Q: The target is Basic blue protein, from the 50 kb inversion clade, with this sequence: MGERRDNGASIIVMVLFSMFVFHCKKIDADTYTVGDESGWTFDVQNWPSGKTFKEGDILVFNYTPEVHNVVRVNEYGYNSCVALGGSKFYESGADRITLAKGPNYFICSIPGHCNSGMMKIALNAN

The starting minibinder is: QLAYQYLVLRLQKELGGELSDFEIMKLAHEEYKRIMAAAKSAAERERIKARLAAEYRKLKREVEAAQQ

In silico complex, binder last:
Amino acid sequence: MGERRDNGASIIVMVLFSMFVFHCKKIDADTYTVGDESGWTFDVQNWPSGKTFKEGDILVFNYTPEVHNVVRVNEYGYNSCVALGGSKFYESGADRITLAKGPNYFICSIPGHCNSGMMKIALNAN
Amino acid sequence: QLAYQYLVLRLQKELGGELSDFEIMKLAHEEYKRIMAAAKSAAERERIKARLAAEYRKLKREVEAAQQ
């Protein structure tokens, strides 16, 4: 008799617990492999399309070292394919880079790769 | 970086009238990987990179001199 009337309270507790677990998962970083299985390579510019990013998410850049690099740039550097002074360079071939809130821009600065090879991405992290 | 760039520059000189820069960059990437895979050790790979980098600097000077 008491079990059936207590089911309403158990359901409410379970719903609240599920909502709490879901809320906690919103603060976890998501990890994205840039270019998916193709990696950081030519013609990757459209890879961010259709994805939602947030501050603290991690981008993984996989590529052949010496052939490519990753440069974190500002909007001007992205549009002009120029690694301005003070830009942070990554050259390991398997870089893990944490997204900052707001716009994030990355290029390959190997000559011809950003402009002719379209190795550049721009995305917004909420 | 200079070893790969040497392969690009050499191929541009040899094929630039026949292939686009993009096609050349892709061919250079494939050649770079083949050369590094054929090397028998990490030490050999470093020696090959150093040799190609030296060739890049030499070829770059020749190309720049020709453009004056």

All structures and binding changes discussed here are a computational model's predictions, not observations.

What does H29E, in the binder's second helix, do?

A: The variant ranks far better and becomes the baseline. The binder's His29 hydrogen-bonds to the target's Thr64 and rests against Val67. Glu29 stays against Val67 but bonds to the target's His68 instead. A carboxylate is a good acceptor for a histidine NH, so this pairing may suit the loop better.

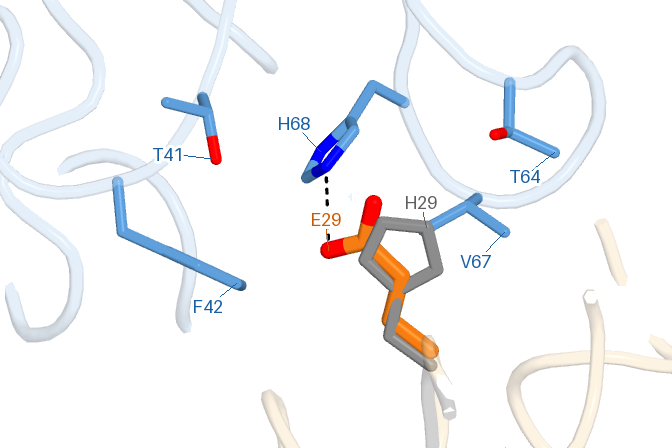
H29E, with the old side chain in gray, the new one in orange, and target residues including Thr64, Val67 and His68 in blue. Each close-up shows one of several predicted models, with close polar atoms joined by dashes; some don't hold up in repeat predictions, and the text doesn't count them.

Q: With Glu29 in place, what about Q1K at the binder's N-terminus?

A: Predicted affinity is about the same, so Gln1 stays. It makes a backbone hydrogen bond with the target's Glu66 and leans on Ile110, whereas Lys1 only grazes Glu66 and Glu91. Either the lost contacts matter little, or attraction to those acidic residues makes up for them.

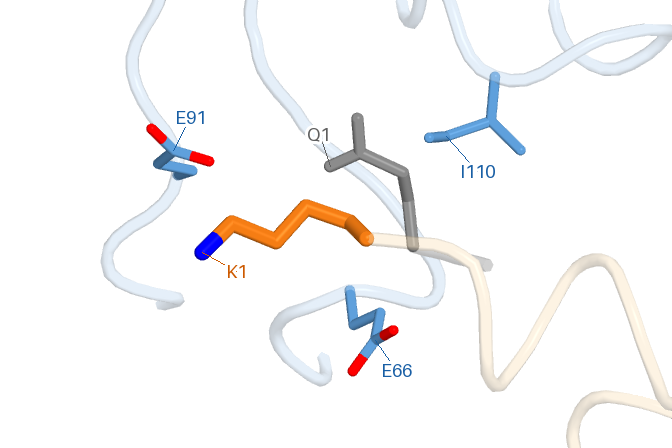
Q1K beside the target's Glu66, Glu91 and Ile110.

Q: How does M25L, in the second helix, fare?

A: It ranks level with the baseline, which keeps Met25. The methionine lies against the target's Phe42, Gly112, His113 and Ser116. Leucine reaches all but Ser116, suggesting that a hydrophobic side chain of similar bulk can do the same job.

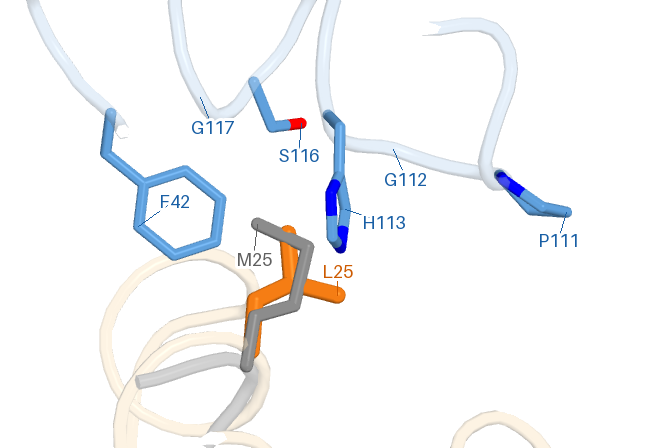
M25L among the target's Phe42, Gly112, His113 and Ser116.

Q: And Y32N, further along that helix?

A: This is expected to be a much weaker binder. The binder's Tyr32 covers Thr64, Glu66 and Val67 on a target loop, and with asparagine the complex cannot be placed reliably. A small amide probably cannot replace the ring's broad surface.

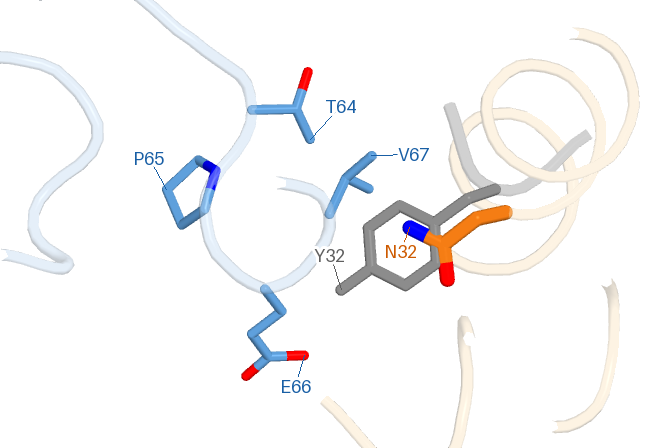
Y32N next to the target's Thr64, Pro65, Glu66 and Val67.

Q: What happens with L52M in the third helix?

A: The ranking is essentially unchanged, and Leu52 remains. Neither side chain makes a lasting contact with the target, which fits a neutral result for a conservative change away from the interface.

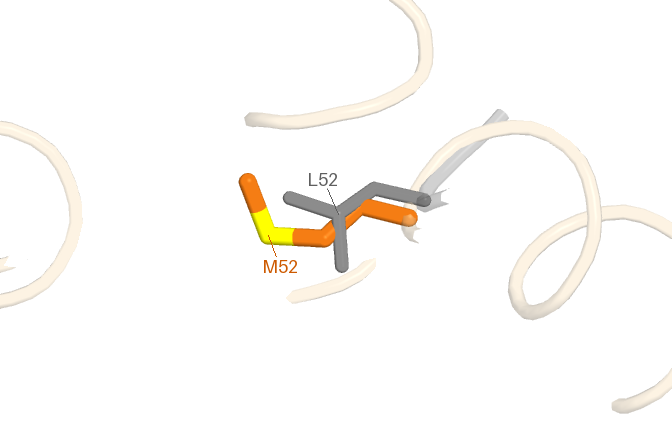
L52M, with no target residue near enough to draw.

Q: Back at binder position 25, what does M25A do?

A: Predicted affinity decreases sharply. Alanine still touches the target's Phe42 but loses methionine's contacts with Gly112, His113 and Ser116. Since leucine manages without Ser116, the likely cost is the space left unfilled by Gly112 and His113.

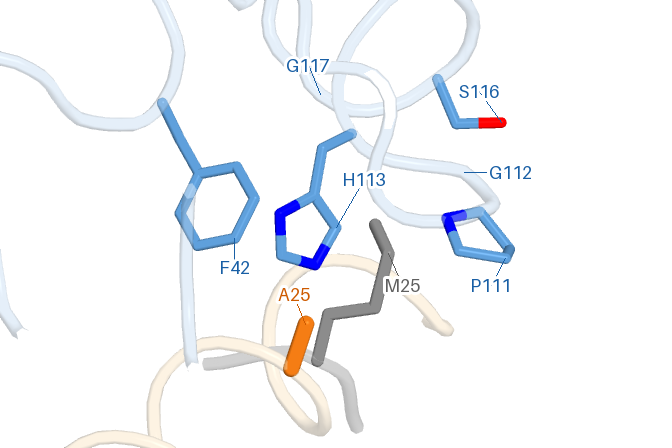
M25A with the target's Phe42, Gly112, His113 and Ser116.

Q: What about a long side chain with a positive charge, M25K?

A: It ranks far worse. Methionine's fit between the target's Phe42 and His113 gives way to an uncertain binding arrangement. Lysine has the reach, but burying its charge there is probably costly.

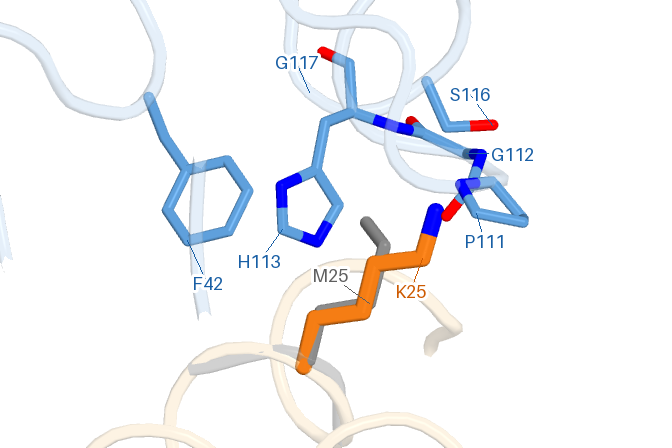
M25K laid onto the baseline's pose, near the target's Phe42, Gly112 and His113.

Q: How does Y32E compare with the baseline?

A: A much weaker binder is expected, with no dependable geometry to replace tyrosine's contacts at the target's Thr64, Glu66 and Val67. Repulsion from Glu66 could contribute, but neutral asparagine also does badly, so losing the ring is the simpler explanation.

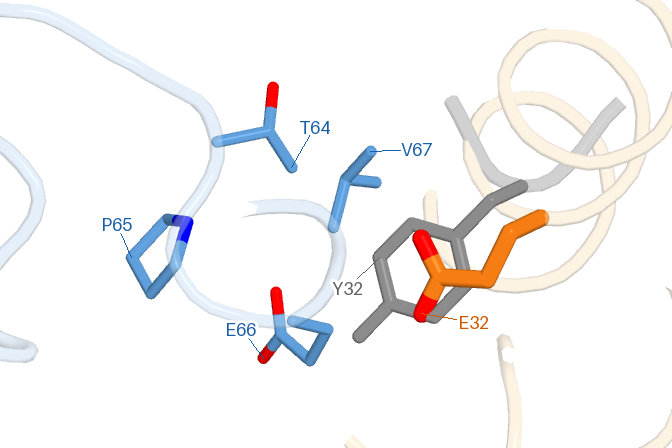
Y32E alongside the target's Thr64, Glu66 and Val67.

Q: And a negative charge at position 25, M25E?

A: Predicted affinity decreases greatly, and how the variant sits on the target is unresolved. With both charges disfavored, the patch that Met25 covers around the target's Phe42 and Gly112 appears to need nonpolar bulk.

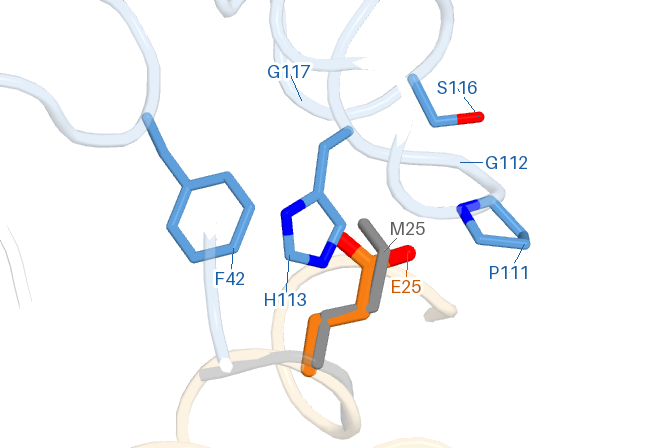
M25E superimposed on the baseline's pose, by the target's Phe42, Gly112 and His113.

Q: What do A3Y and Y4L do together in the first helix?

A: The pair ranks far worse. In the baseline, Ala3 only brushes the target's Glu66, while Tyr4 nestles against Val67, Ile110 and His113 and hydrogen-bonds to that histidine. The variant has no trustworthy placement. Losing Tyr4's ring and hydroxyl is a plausible cause, but so is the added bulk at position 3.

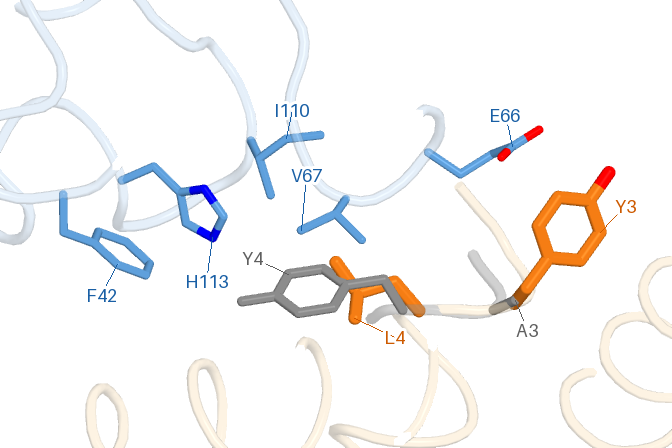
A3Y and Y4L with the target's Glu66, Val67, Ile110 and His113.

Q: How about Y4F with M25R?

A: This variant is expected to be a far weaker binder, and its contacts cannot be assigned. Phenylalanine lacks the hydroxyl that Tyr4 offers the target's His113, while arginine brings charge to methionine's patch by Phe42. The lysine result makes arginine a suspect, though the two effects are not separated.

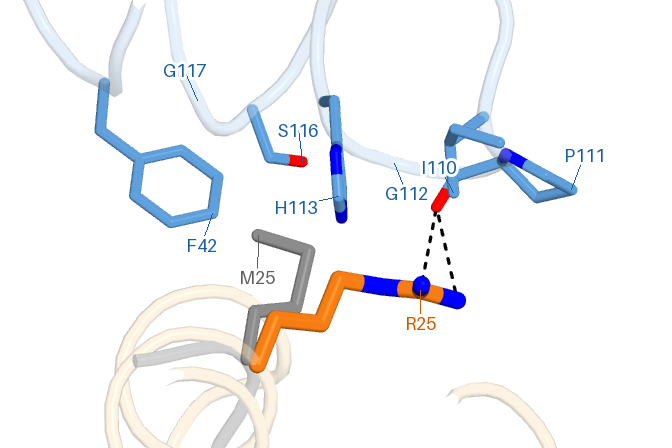
M25R near the target's Phe42, Gly112, His113 and Ser116.

Q: And Y4F with M25E?

A: There is a large decrease in predicted affinity, and the baseline's contacts around the target's His113 give way to no clear arrangement. M25E is already very damaging alone, so this does not reveal whether phenylalanine is tolerated at binder position 4.

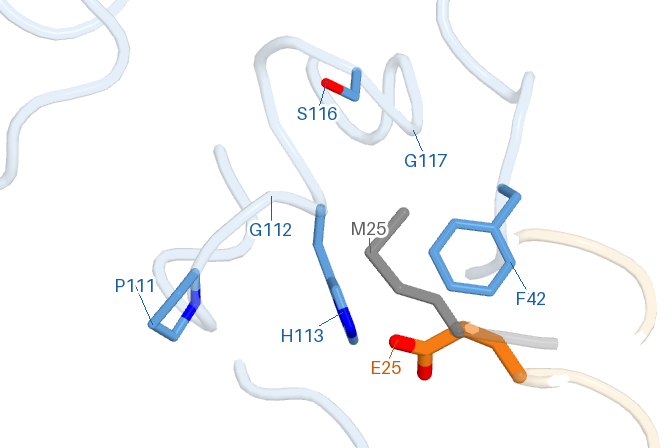
M25E facing the target's Phe42, Gly112, His113 and Ser116.

Q: What does an aromatic ring at position 29, E29Y, do?

A: It ranks much worse. Glu29 touches the target's Val67 and hydrogen-bonds to His68, but the tyrosine variant finds no settled position. Its ring may be too bulky here, and it lacks the carboxylate that seems to suit His68.

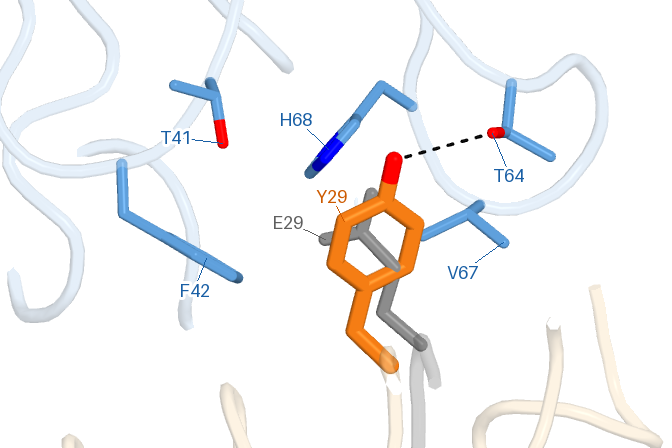
E29Y beside the target's Thr64, Val67 and His68.

Q: How does Y4W fare on its own?

A: Predicted affinity decreases steeply, leaving the bound structure uncertain. This change isolates binder position 4 and shows that being aromatic is not enough. Tryptophan's larger ring may not fit among the target's Val67, Ile110 and His113, or reproduce tyrosine's hydrogen bond.

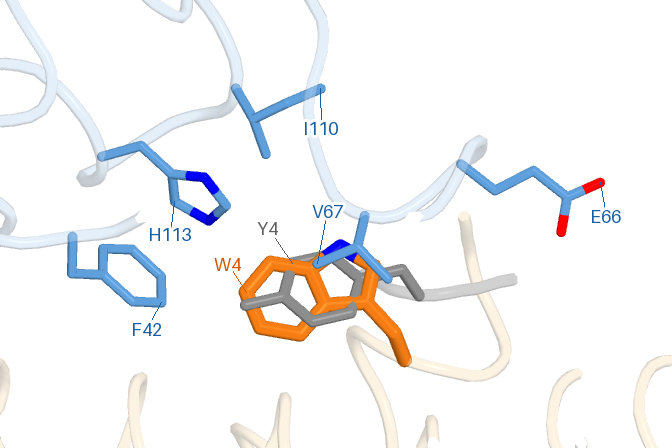
Y4W among the target's Val67, Ile110 and His113.

Q: What about E29D, which keeps the charge?

A: It is expected to be a much weaker binder, with no reliable picture of its contacts. Aspartate is one methylene shorter, so it may fall short of the target's His68 and offer less surface to Val67. Glu29's advantage seems to depend on reach, not charge alone.

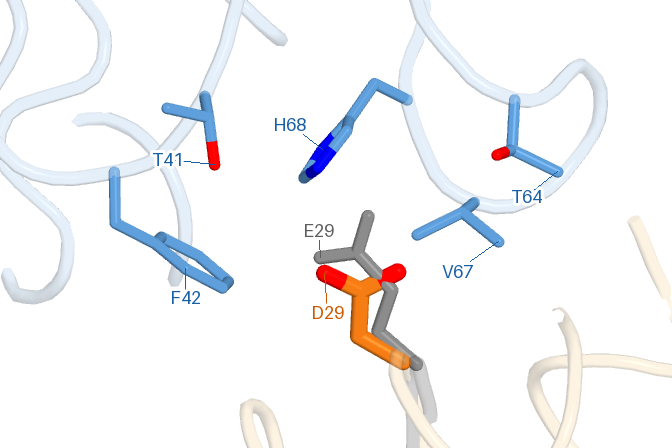
E29D with the target's Thr64, Val67 and His68.

Q: What is the effect of Y4I together with Q5W?

A: The variant ranks far worse and has no well-defined docking position. Isoleucine cannot make Tyr4's hydrogen bond to the target's His113, and tryptophan adds bulk where the binder's Gln5 meets the target's Pro111. Either or both could be responsible. The baseline still carries only H29E.

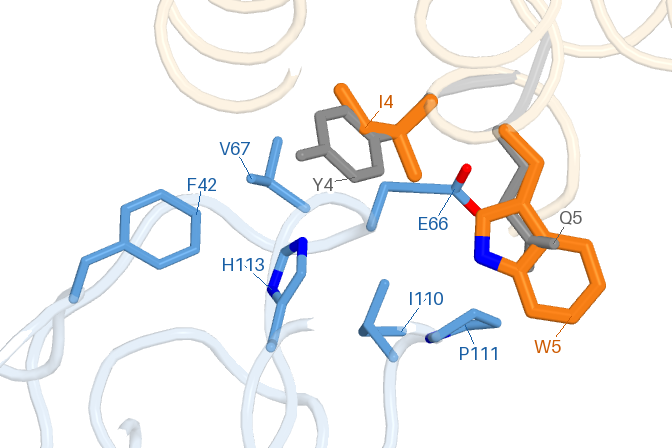
Y4I and Q5W laid onto the baseline's pose, near the target's Val67, Ile110, Pro111 and His113.

Q: And Q5E in the first helix with F22Y in the second?

A: Predicted affinity increases, and both changes join the baseline. Glu5 rests on the target's Pro111 as glutamine does. Tyr22 keeps phenylalanine's contacts with the target's Phe42 and Gly117, and also touches and hydrogen-bonds to Asp43. The gain could come from that bond or from the new charge at position 5, so neither change can be credited alone.

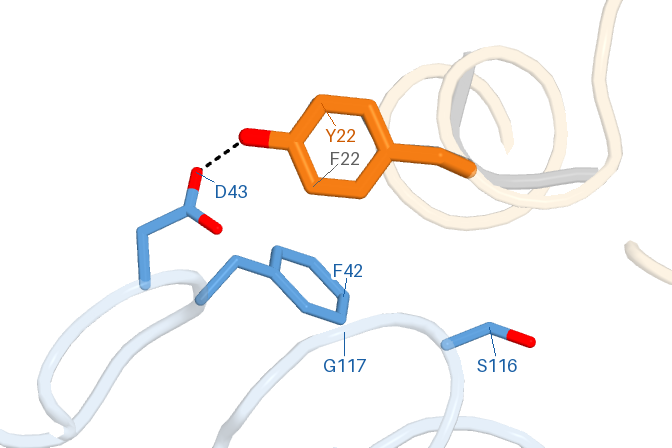
F22Y next to the target's Phe42, Asp43 and Gly117.

Q: From that baseline, what does Y22L do?

A: It is expected to be a stronger binder, and Leu22 is carried forward. Leucine touches only the target's Phe42, giving up Gly117 and the hydrogen bond to Asp43. The contacts do not explain the gain, though they show that the bond is dispensable in the model.

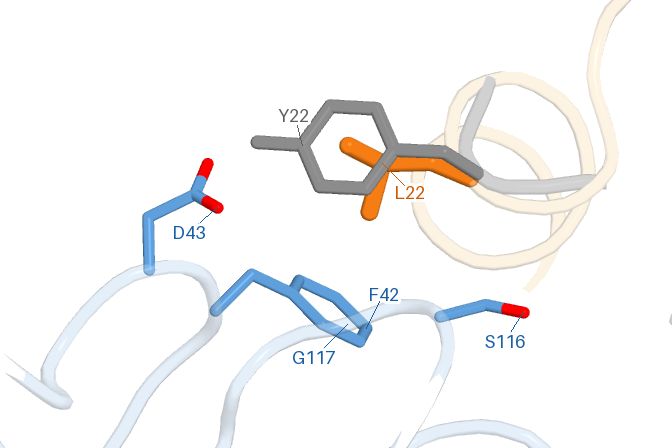
Y22L by the target's Phe42, Asp43 and Gly117.

Q: How does Y4R fare?

A: It ranks far worse, so Tyr4 stays. Tyrosine's fit against the target's Val67, Ile110 and His113 is replaced by no credible binding arrangement. Arginine can donate hydrogen bonds, but its flexible, charged side chain is probably a poor match for this largely nonpolar spot.

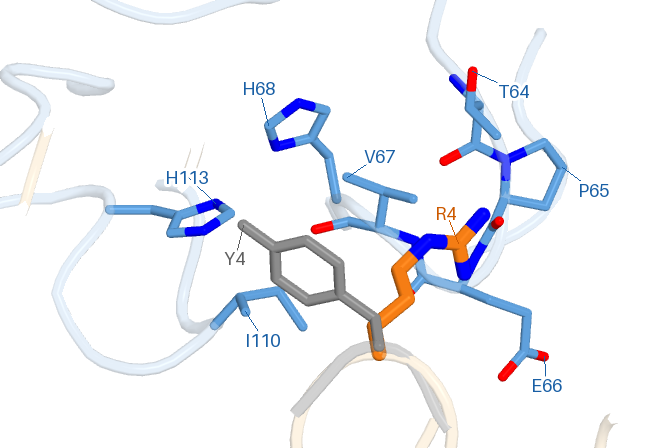
Y4R overlaid on the baseline's pose, with the target's Glu66, Val67, Ile110 and His113.

Q: Which design ranks best overall?

A: The one carrying H29E, Q5E and F22L relative to the start. It ranks far better than the starting design, and its interface is predicted with confidence. Its sequence is: QLAYEYLVLRLQKELGGELSDLEIMKLAEEEYKRIMAAAKSAAERERIKARLAAEYRKLKREVEAAQQ

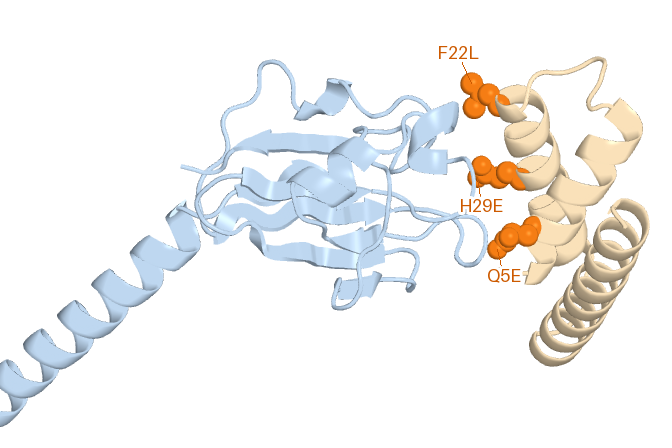
The final complex, with the target in pale blue, the binder in pale orange, and the changed side chains Glu5, Leu22 and Glu29 as orange spheres.

Q: What does this target want from a binder?

A: The predictions favor an interface built on binder positions 4, 25, 29 and 32. They prefer tyrosine at 4, fitted against the target's Val67 and Ile110 and bonded to His113. Position 25 calls for methionine or leucine across the target's Phe42, Gly112 and His113. Glutamate is favored at 29, where it reaches the target's His68, and tyrosine at 32, where it covers the loop from Thr64 to Val67.

Elsewhere on the binder, leucine outranks tyrosine at 22, while Glu5 is supported only as part of a pair. Positions 1 and 52 tolerate the changes tried.

The predictions disfavor charge or a very small side chain at 25, a shorter acid or tyrosine at 29, smaller polar residues at 32, and tryptophan or arginine at 4.